# Mutations in a minibinder against the ribonuclease P protein component

The target was the protein component of ribonuclease P from Eubacteriales, part of the enzyme that matures the 5′ ends of transfer RNAs. Its site spanned helices, strands and loops, combining exposed aromatic and aliphatic side chains with many lysines and arginines.

Target sequence: MDVYRIKKNAEFRAVYKRGKSFSNNLLVLYVYMNRKNVNRLGVSVSKKVGKSVVRNRIKRLIKESFRLNSDYMKVENGYDLVFIARKASNGKSYVEINNSVKNLIKKAGLYK

Starting binder, 69 residues: SRARRKFAALRARMLTYLARNPASSPGFNERAREFHAELAALIDEDDSLTRPVAEQAAILFGRLLEDDQ

Predicted complex (target, then binder):
């Protein structure tokens, strides 16, 4: 299944302005109820994670993790999720990134 | 803290840039996204900056031009 993405700048603004935040060692997550009955993803990577090749790899791992978890997430209201990768995510495996993503989805109460 | 002083300095640079450059300025979106990445990096130095960083990110995203709108 393809991942729905947050596309519009106003939608990112709403997540940042009004969303709740959750964090762990590797990632920060901002969550905002969009009421579109679909979960959508935004990803940003801290400049401290590294150069663009390193940052793009971390973005891909977060996107893949979200895609694999999306079938187990609540959709009734719909949520916009913006992940920010922190410095500690540099060099982490897919498994480590996925565990961090799952931890934040759980903290946010977004599993079915 | 040192992280909070860095945040204040970055916020001042960002707001000065935004005051002097309308969203149509050449390179505006690129510069605004660079500010966002710098803000994100400050959370690593001090977790209490998570909400302040989000507030500045909202300002940046409020100024960005939509590519296909």
């Amino acid at each position: 299944m393809d991942v729905y993405r947050i596309k519009k700048n106003a939608e990112f603004r709403a997540v940042y302005k009004r969303g709740k935040s959750f964090s762990n060692n590797l990632l920060v997550l901002y969550v905002y109820m969009n009421r579109k009955n679909v979960n959508r993803l935004g990803v940003s990577v801290s400049k401290k994670v590294g150069k663009s090749v390193v940052r793009n790899r971390i973005k891909r791992l977060i996107k893949e993790s979200f895609r694999l978890n999306s079938d187990y997430m609540k959709v009734e209201n719909g949520y916009d999720l913006v992940f920010i990768a922190r410095k500690a995510s540099n060099g982490k495996s897919y498994v480590e990134i996925n565990n961090s993503v799952k931890n934040l989805i759980k903290k946010a109460g977004l599993y079915k | 803290s040192r992280a909070r002083r860095k945040f204040a300095a970055l916020r001042a640079r960002m707001l000065t840039y935004l005051a002097r450059n309308p969203a149509s300025s050449p390179g505006f979106n690129e510069r605004a996204r660079e500010f966002h990445a710098e803000l994100a990096a400050l959370i690593d130095e001090d977790d209490s900056l998570t909400r302040p960083v989000a507030e500045q990110a909202a300002i940046l995203f409020g100024r960005l031009l939509e590519d296909d709108q």

The binder's second helix lay against target Ser46, Lys47, Lys48, Arg86 and Lys87. Its third helix covered target Phe12, Tyr16 and Tyr30, and the following loop reached target Asn9. All structures and outcomes here were computed rather than measured, and real binding may differ. Each step was compared with the parent sequence, meaning the best design up to that point.

## Step 1: leucine 64 to glutamate

Changing leucine 64 to glutamate in the binder's terminal loop was predicted to be very harmful. The leucine had rested against target Asn9, whereas the variant could not be placed reliably on the target. A charged group may have been costly to bury there, and the mutation was dropped.

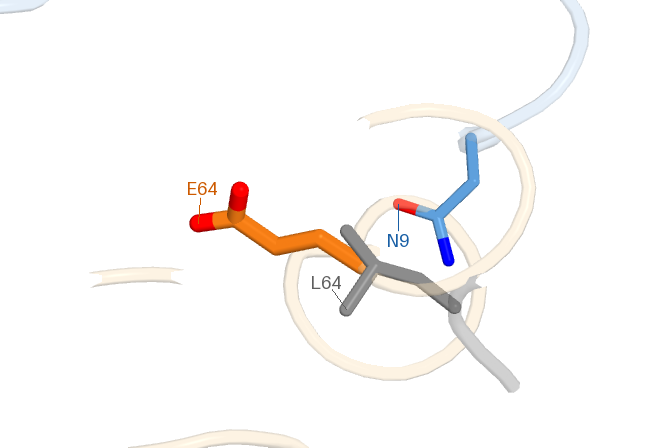
Leucine 64 to glutamate near target Asn9, overlaid on the parent's pose, with the old side chain gray, the new one orange and target residues blue. Here and below, any dashes link polar atoms that lie close in one sampled model; the text follows the consensus of the predictions, so the two can differ.

## Step 2: alanine 41 to threonine

With alanine 41 changed to threonine in the second helix, predicted affinity fell sharply. The alanine had sat against target Lys48, and no dependable complex emerged with threonine. A branched side chain probably needed more room than this spot offered, and alanine stayed.

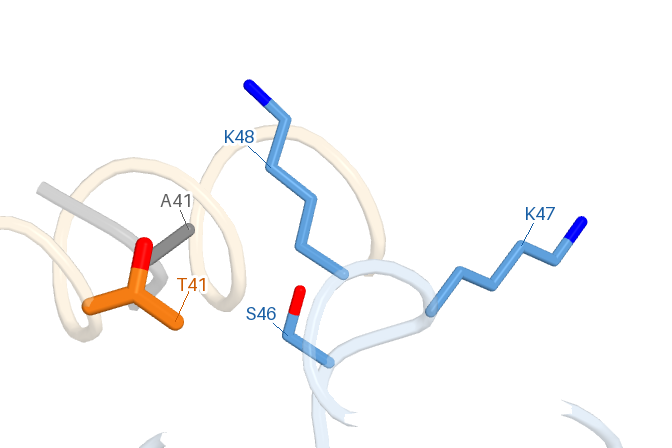
Alanine 41 to threonine, with target Ser46, Lys47 and Lys48.

## Step 3: aspartate 44 to asparagine, phenylalanine 61 to valine

Mutating aspartate 44 to asparagine and phenylalanine 61 to valine was predicted to be strongly harmful. In the second helix, Asp44 had formed a salt bridge with target Arg86 and a hydrogen bond to the backbone of target Lys87. In the third, Phe61 had nestled among target Asn9, Phe12, Arg13 and Tyr16. Losing either the charge or the ring could explain the variant's uncertain placement, and neither mutation was kept.

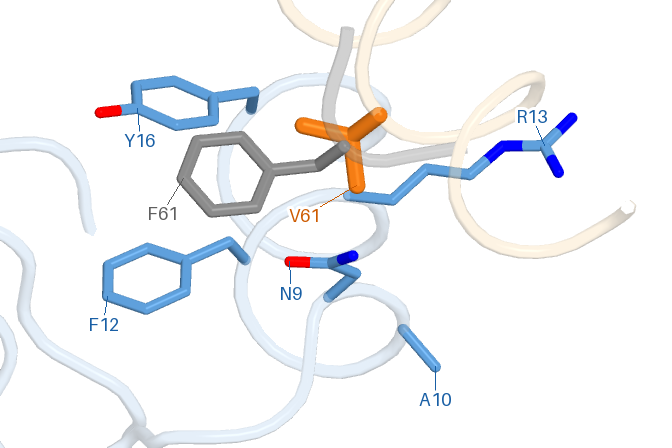
Phenylalanine 61 to valine, with target Asn9, Phe12, Arg13 and Tyr16.

## Step 4: phenylalanine 61 to tyrosine

When phenylalanine 61 was changed to tyrosine, predicted affinity rose. The new ring touched the same target residues, Asn9, Phe12, Arg13 and Tyr16, so the contacts alone did not explain the gain. Tyrosine may have suited these partly polar surroundings by adding a hydroxyl while preserving aromatic packing. This variant became the parent sequence.

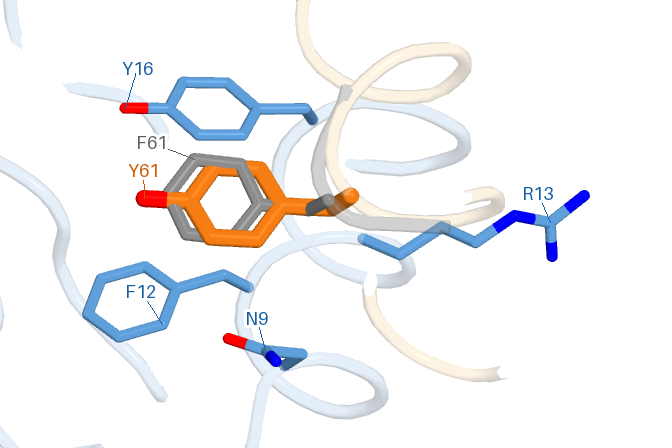
Phenylalanine 61 to tyrosine, with target Asn9, Phe12, Arg13 and Tyr16.

## Step 5: alanine 54 to lysine

Changing alanine 54 to lysine in the third helix made predicted affinity fall steeply. The alanine's methyl group had fitted against target Tyr16 and Tyr30, and the variant had no credible binding arrangement. A long, positive side chain was probably ill suited to a tight space on a basic surface. Alanine was retained.

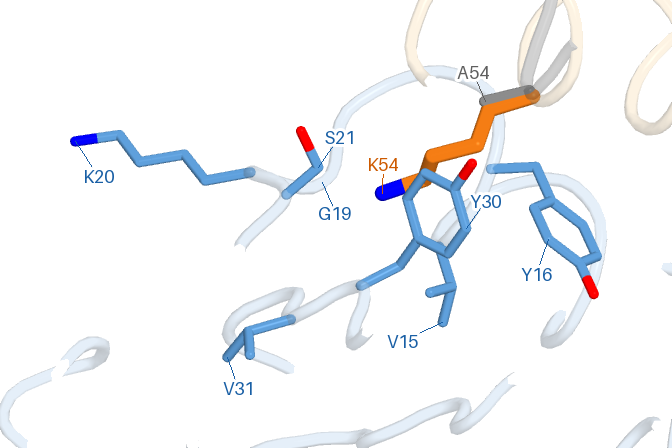
Alanine 54 to lysine, overlaid on the parent's pose, with target Tyr16, Ser21 and Tyr30.

## Step 6: threonine 50 to valine, alanine 58 to phenylalanine

Two third-helix mutations, threonine 50 to valine and alanine 58 to phenylalanine, were together predicted to be very harmful. Thr50 had touched target Tyr30 and made a backbone hydrogen bond to it, while Ala58 had lain against target Tyr16 and Lys17. The variant could not be positioned with confidence and was discarded. Because valine resembles threonine in shape, crowding by the new ring seemed plausible, but neither mutation was tested alone.

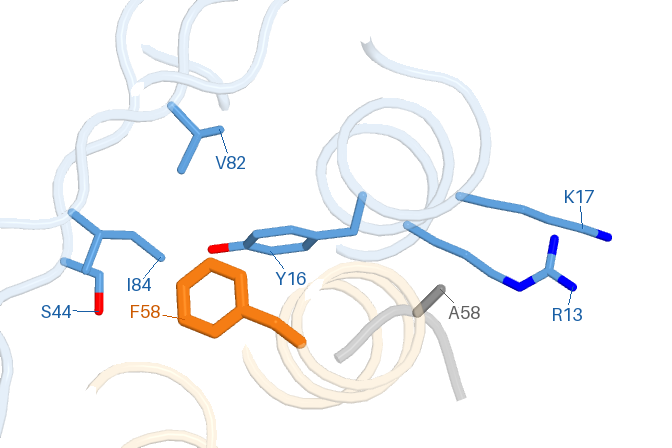
Alanine 58 to phenylalanine, overlaid on the parent's pose, with target Arg13, Tyr16 and Lys17.

## Step 7: threonine 50 to tryptophan, glycine 62 to glutamine

On changing threonine 50 to tryptophan and glycine 62 to glutamine, predicted affinity fell greatly. Thr50 had contacted target Tyr30, and Gly62, further along the third helix, had only grazed target Arg13. Added bulk at either position might have held the helix off the target, although no reliable complex was available to show this. The parent sequence stood.

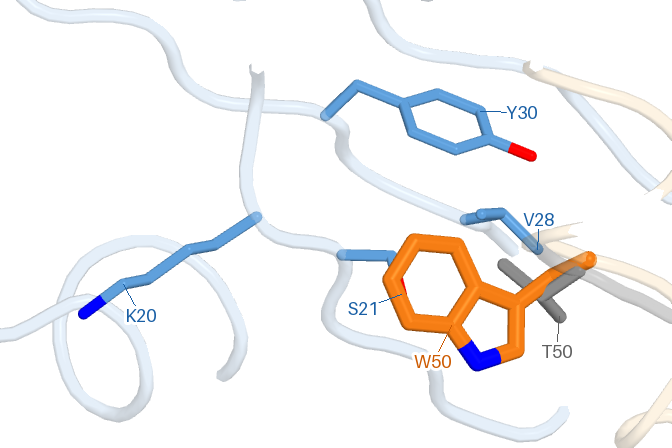
Threonine 50 to tryptophan, overlaid on the parent's pose, with target Ser21, Val28 and Tyr30.

## Step 8: glutamate 30 to aspartate, leucine 64 to glycine

The combination of glutamate 30 to aspartate and leucine 64 to glycine was predicted to be harmful. Position 30, in the second helix, made no consistent target contact in either form. Gly64 kept only a faint contact with target Asn9, while binder Asp67 came to rest on target Phe12. Lost leucine packing or aspartate's lower helix propensity could have outweighed that new contact, and the pair was not kept.

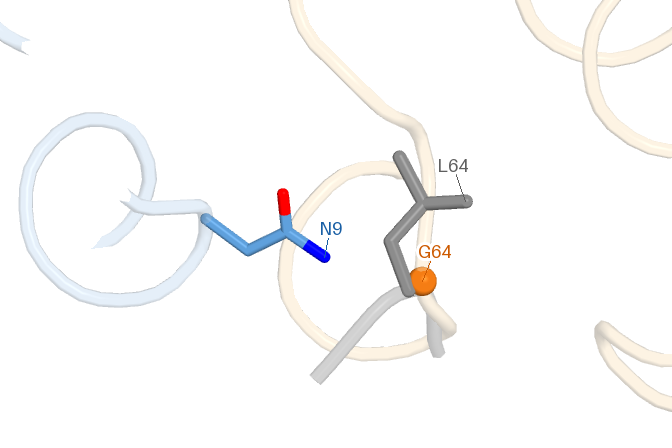
Leucine 64 to glycine, with target Asn9.

## Step 9: alanine 54 to glycine, tyrosine 61 to phenylalanine

With alanine 54 changed to glycine and tyrosine 61 to phenylalanine, predicted affinity fell. Gly54 only brushed target Tyr16, Lys17 and Tyr30, giving up alanine's packing against the two rings. Phe61 kept the tyrosine's neighbors but reversed the gain of step 4, so the glycine's own cost remained unclear. Both mutations were set aside.

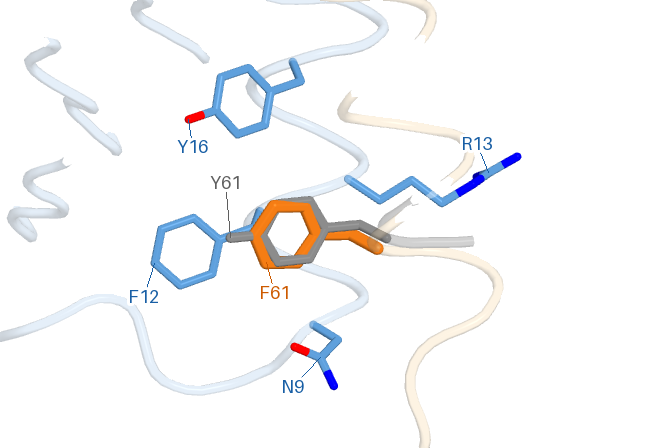
Tyrosine 61 to phenylalanine, with target Asn9, Phe12, Arg13 and Tyr16.

## Step 10: aspartate 44 to alanine, arginine 51 to tryptophan

Mutating aspartate 44 to alanine and arginine 51 to tryptophan was predicted to be severely harmful. Asp44 had paired with target Arg86 and hydrogen bonded to target Ser46 and the Lys87 backbone. Arg51, in the third helix, had bonded to the target backbone at Tyr16 and Lys17. The replacements were unlikely to reproduce this polar network, and the variant, lacking a trustworthy placement, was dropped.

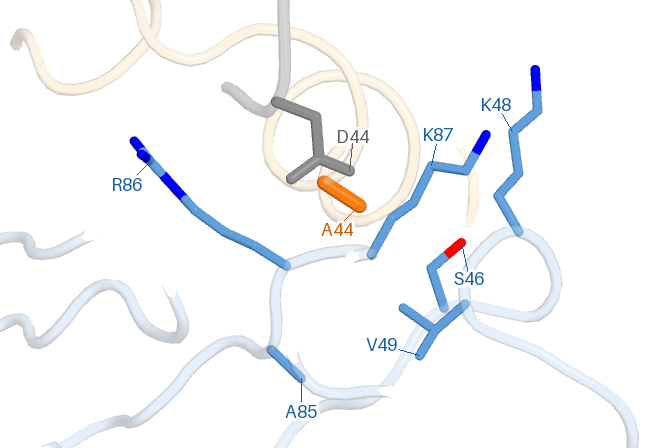
Aspartate 44 to alanine, with target Ser46, Lys48, Arg86 and Lys87.

## Step 11: glutamate 45 to methionine, alanine 54 to glutamate

After glutamate 45 was changed to methionine and alanine 54 to glutamate, predicted affinity fell sharply. Methionine could not maintain the second helix's salt bridge to target Lys48, and glutamate brought bulk and charge to the spot beside target Tyr16 and Tyr30. Either might explain why no convincing complex was found. The parent sequence was unchanged.

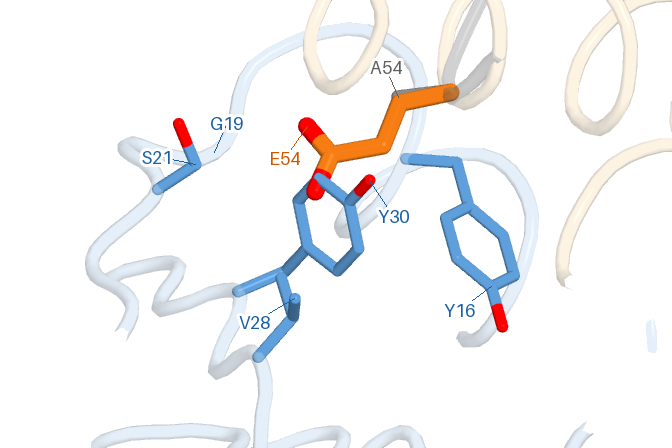
Alanine 54 to glutamate, overlaid on the parent's pose, with target Tyr16, Val28 and Tyr30.

## Step 12: glutamate 45 to glutamine, tyrosine 61 to phenylalanine

Pairing glutamate 45 to glutamine with tyrosine 61 to phenylalanine was predicted to be very harmful. The salt bridge to target Lys48 disappeared and the binder shifted, leaving Phe61 against target Phe12, Arg13 and Tyr16 but no longer Asn9. The loss exceeded what reversing step 4 would suggest, implying that the charge at position 45 mattered in this background. Neither mutation was retained.

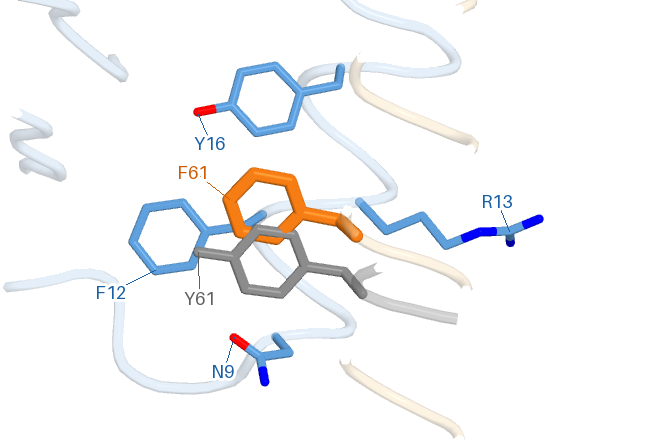
Tyrosine 61 to phenylalanine, shown with target Asn9, Phe12, Arg13 and Tyr16.

## Step 13: alanine 54 to leucine, tyrosine 61 to isoleucine

Changing alanine 54 to leucine and tyrosine 61 to isoleucine caused a large fall in predicted affinity. Both original residues had touched target Tyr16, and the variant's position on the target was unresolved. Leucine may have been too large, or isoleucine a poor substitute for a flat ring. The pair was discarded.

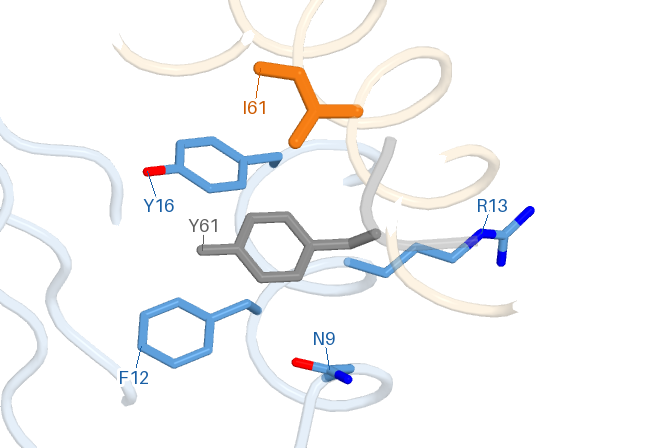
Tyrosine 61 to isoleucine, overlaid on the parent's pose, with target Asn9, Phe12, Arg13 and Tyr16.

## Step 14: alanine 37 to aspartate, threonine 50 to isoleucine

Mutating alanine 37 to aspartate and threonine 50 to isoleucine was predicted to be very helpful. In the second helix, Ala37 had only skimmed target Lys47, whereas Asp37 settled against target Ser46 and Lys47, hydrogen bonding to the serine and to the lysine's backbone. Ile50 preserved the threonine's contacts with target Tyr30 and also reached target Val28. Binder Arg51 lost its bond to the backbone of target Lys17.

An acid beside a basic segment and a hydrophobic group on the strands both made chemical sense, but their contributions could not be separated. Both joined Tyr61 in the parent sequence.

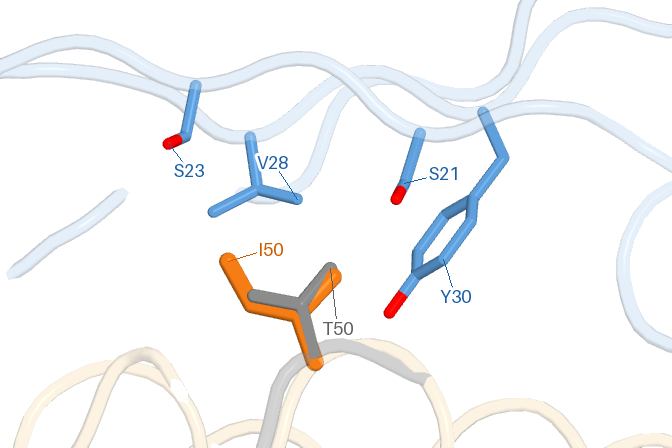
Threonine 50 to isoleucine, with target Ser21, Ser23, Val28 and Tyr30.

## Step 15: leucine 64 to glycine

When leucine 64 alone was changed to glycine, predicted affinity fell steeply. Position 64 lost its hold on target Asn9 and the binder moved. Binder Tyr61 also parted from that asparagine, and Asp37 lost a hydrogen bond to target Ser46. The leucine appeared to steady this parent sequence on the target, and it stayed in place at this step.

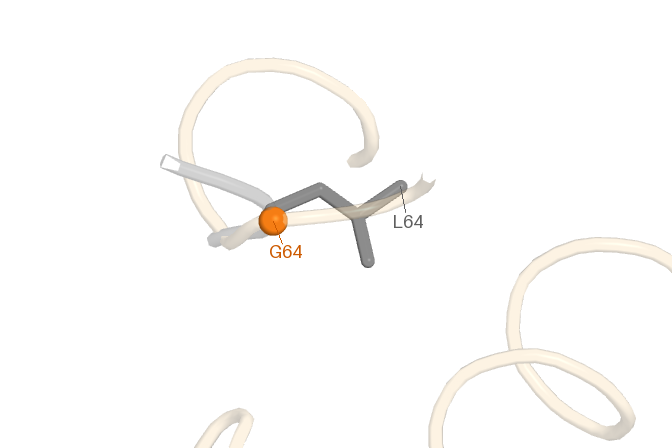
Leucine 64 to glycine, with the old binder overlaid on the new pose and no target residue near enough to draw.

## Step 16: alanine 40 to threonine, leucine 64 to glycine

With alanine 40 changed to threonine and leucine 64 to glycine, predicted affinity rose. In the second helix, Ala40 had scarcely reached target Ser44, Ser46 and Ile84, whereas Thr40 packed against Ile84. Gly64 only grazed target Asn9, and binder Asp67 met target Phe12, as in step 8. Binder Asp37 lost a hydrogen bond to target Ser46, and binder Ile43 left target Val28.

This variant differed from that of step 15 only at position 40, so the threonine accounted for the reversal, perhaps by filling space beside target Ile84. Whether glycine was preferable to leucine alongside Thr40 was not tested. Both mutations were carried forward.

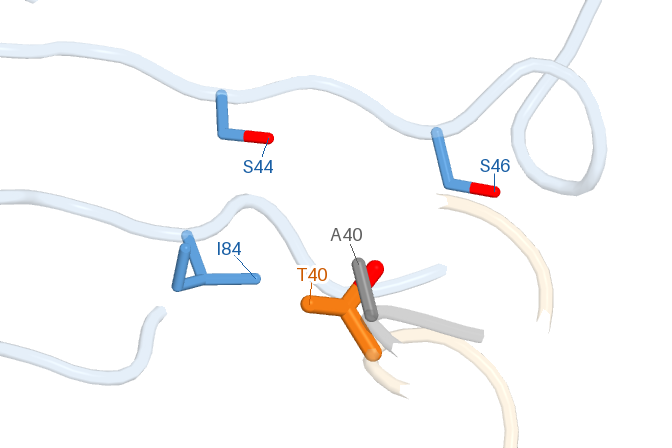
Alanine 40 to threonine, with target Ser44, Ser46 and Ile84.

## Step 17: tyrosine 61 to arginine, leucine 65 to isoleucine

The change of tyrosine 61 to arginine with leucine 65 to isoleucine was predicted to be strongly harmful. Arg61 kept the tyrosine's neighbors and added a hydrogen bond to target Asn9. In the loop, Ile65 bonded through its backbone to the same asparagine, which Leu65 had hardly touched, while binder Asp67 lost contact with target Phe12. These contacts did not readily explain so large a loss. Replacing a ring with a positive charge near target Arg13 may have contributed, and the pair was rejected.

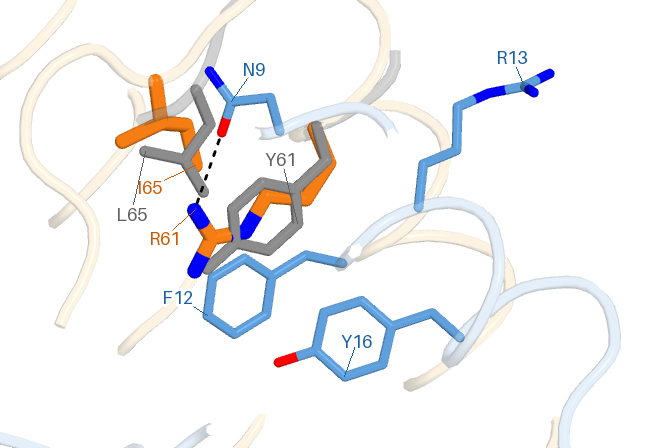
Tyrosine 61 to arginine and leucine 65 to isoleucine, with target Asn9, Phe12, Arg13 and Tyr16.

## The resulting design

The best design was that of step 16, with predicted affinity far above the start and a confidently modelled interface. It carried Asp37, Thr40, Ile50, Tyr61 and Gly64.

Final sequence: SRARRKFAALRARMLTYLARNPASSPGFNERAREFHDELTALIDEDDSLIRPVAEQAAILYGRGLEDDQ

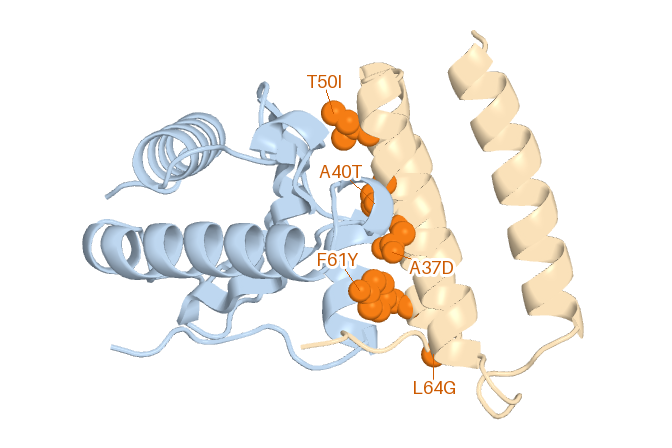
The whole final complex, with the target pale blue, the binder pale orange and side chains that differ from the start as orange spheres.

## What the target wanted from a binder

Along the binder's second helix and the start of its third, the predictions favored acids facing the basic surface: Asp37 at target Ser46 and Lys47, and Asp44 and Asp47 at target Arg86. They also favored threonine at position 40, against target Ile84, but alanine at position 41. Binder Glu45 appeared useful earlier, although its salt bridge was absent from the final interface.

Along the third helix, the preferred pattern was isoleucine at position 50 over target Val28 and Tyr30, arginine at 51 bonding to the target backbone, and tyrosine at 61. Small alanines at 54, 57 and 58 surrounded target Tyr16, which also hydrogen bonded to binder His36. Binder positions 36, 47 and 57 were never varied, so their roles rested on contacts alone.

The predictions argued against enlarging binder positions 41, 54 or 58, neutralizing the interface acids, or removing the ring at 61, although much of that evidence came from paired mutations. At position 64 they disfavored glutamate, and glycine appeared in a favored design only alongside Thr40.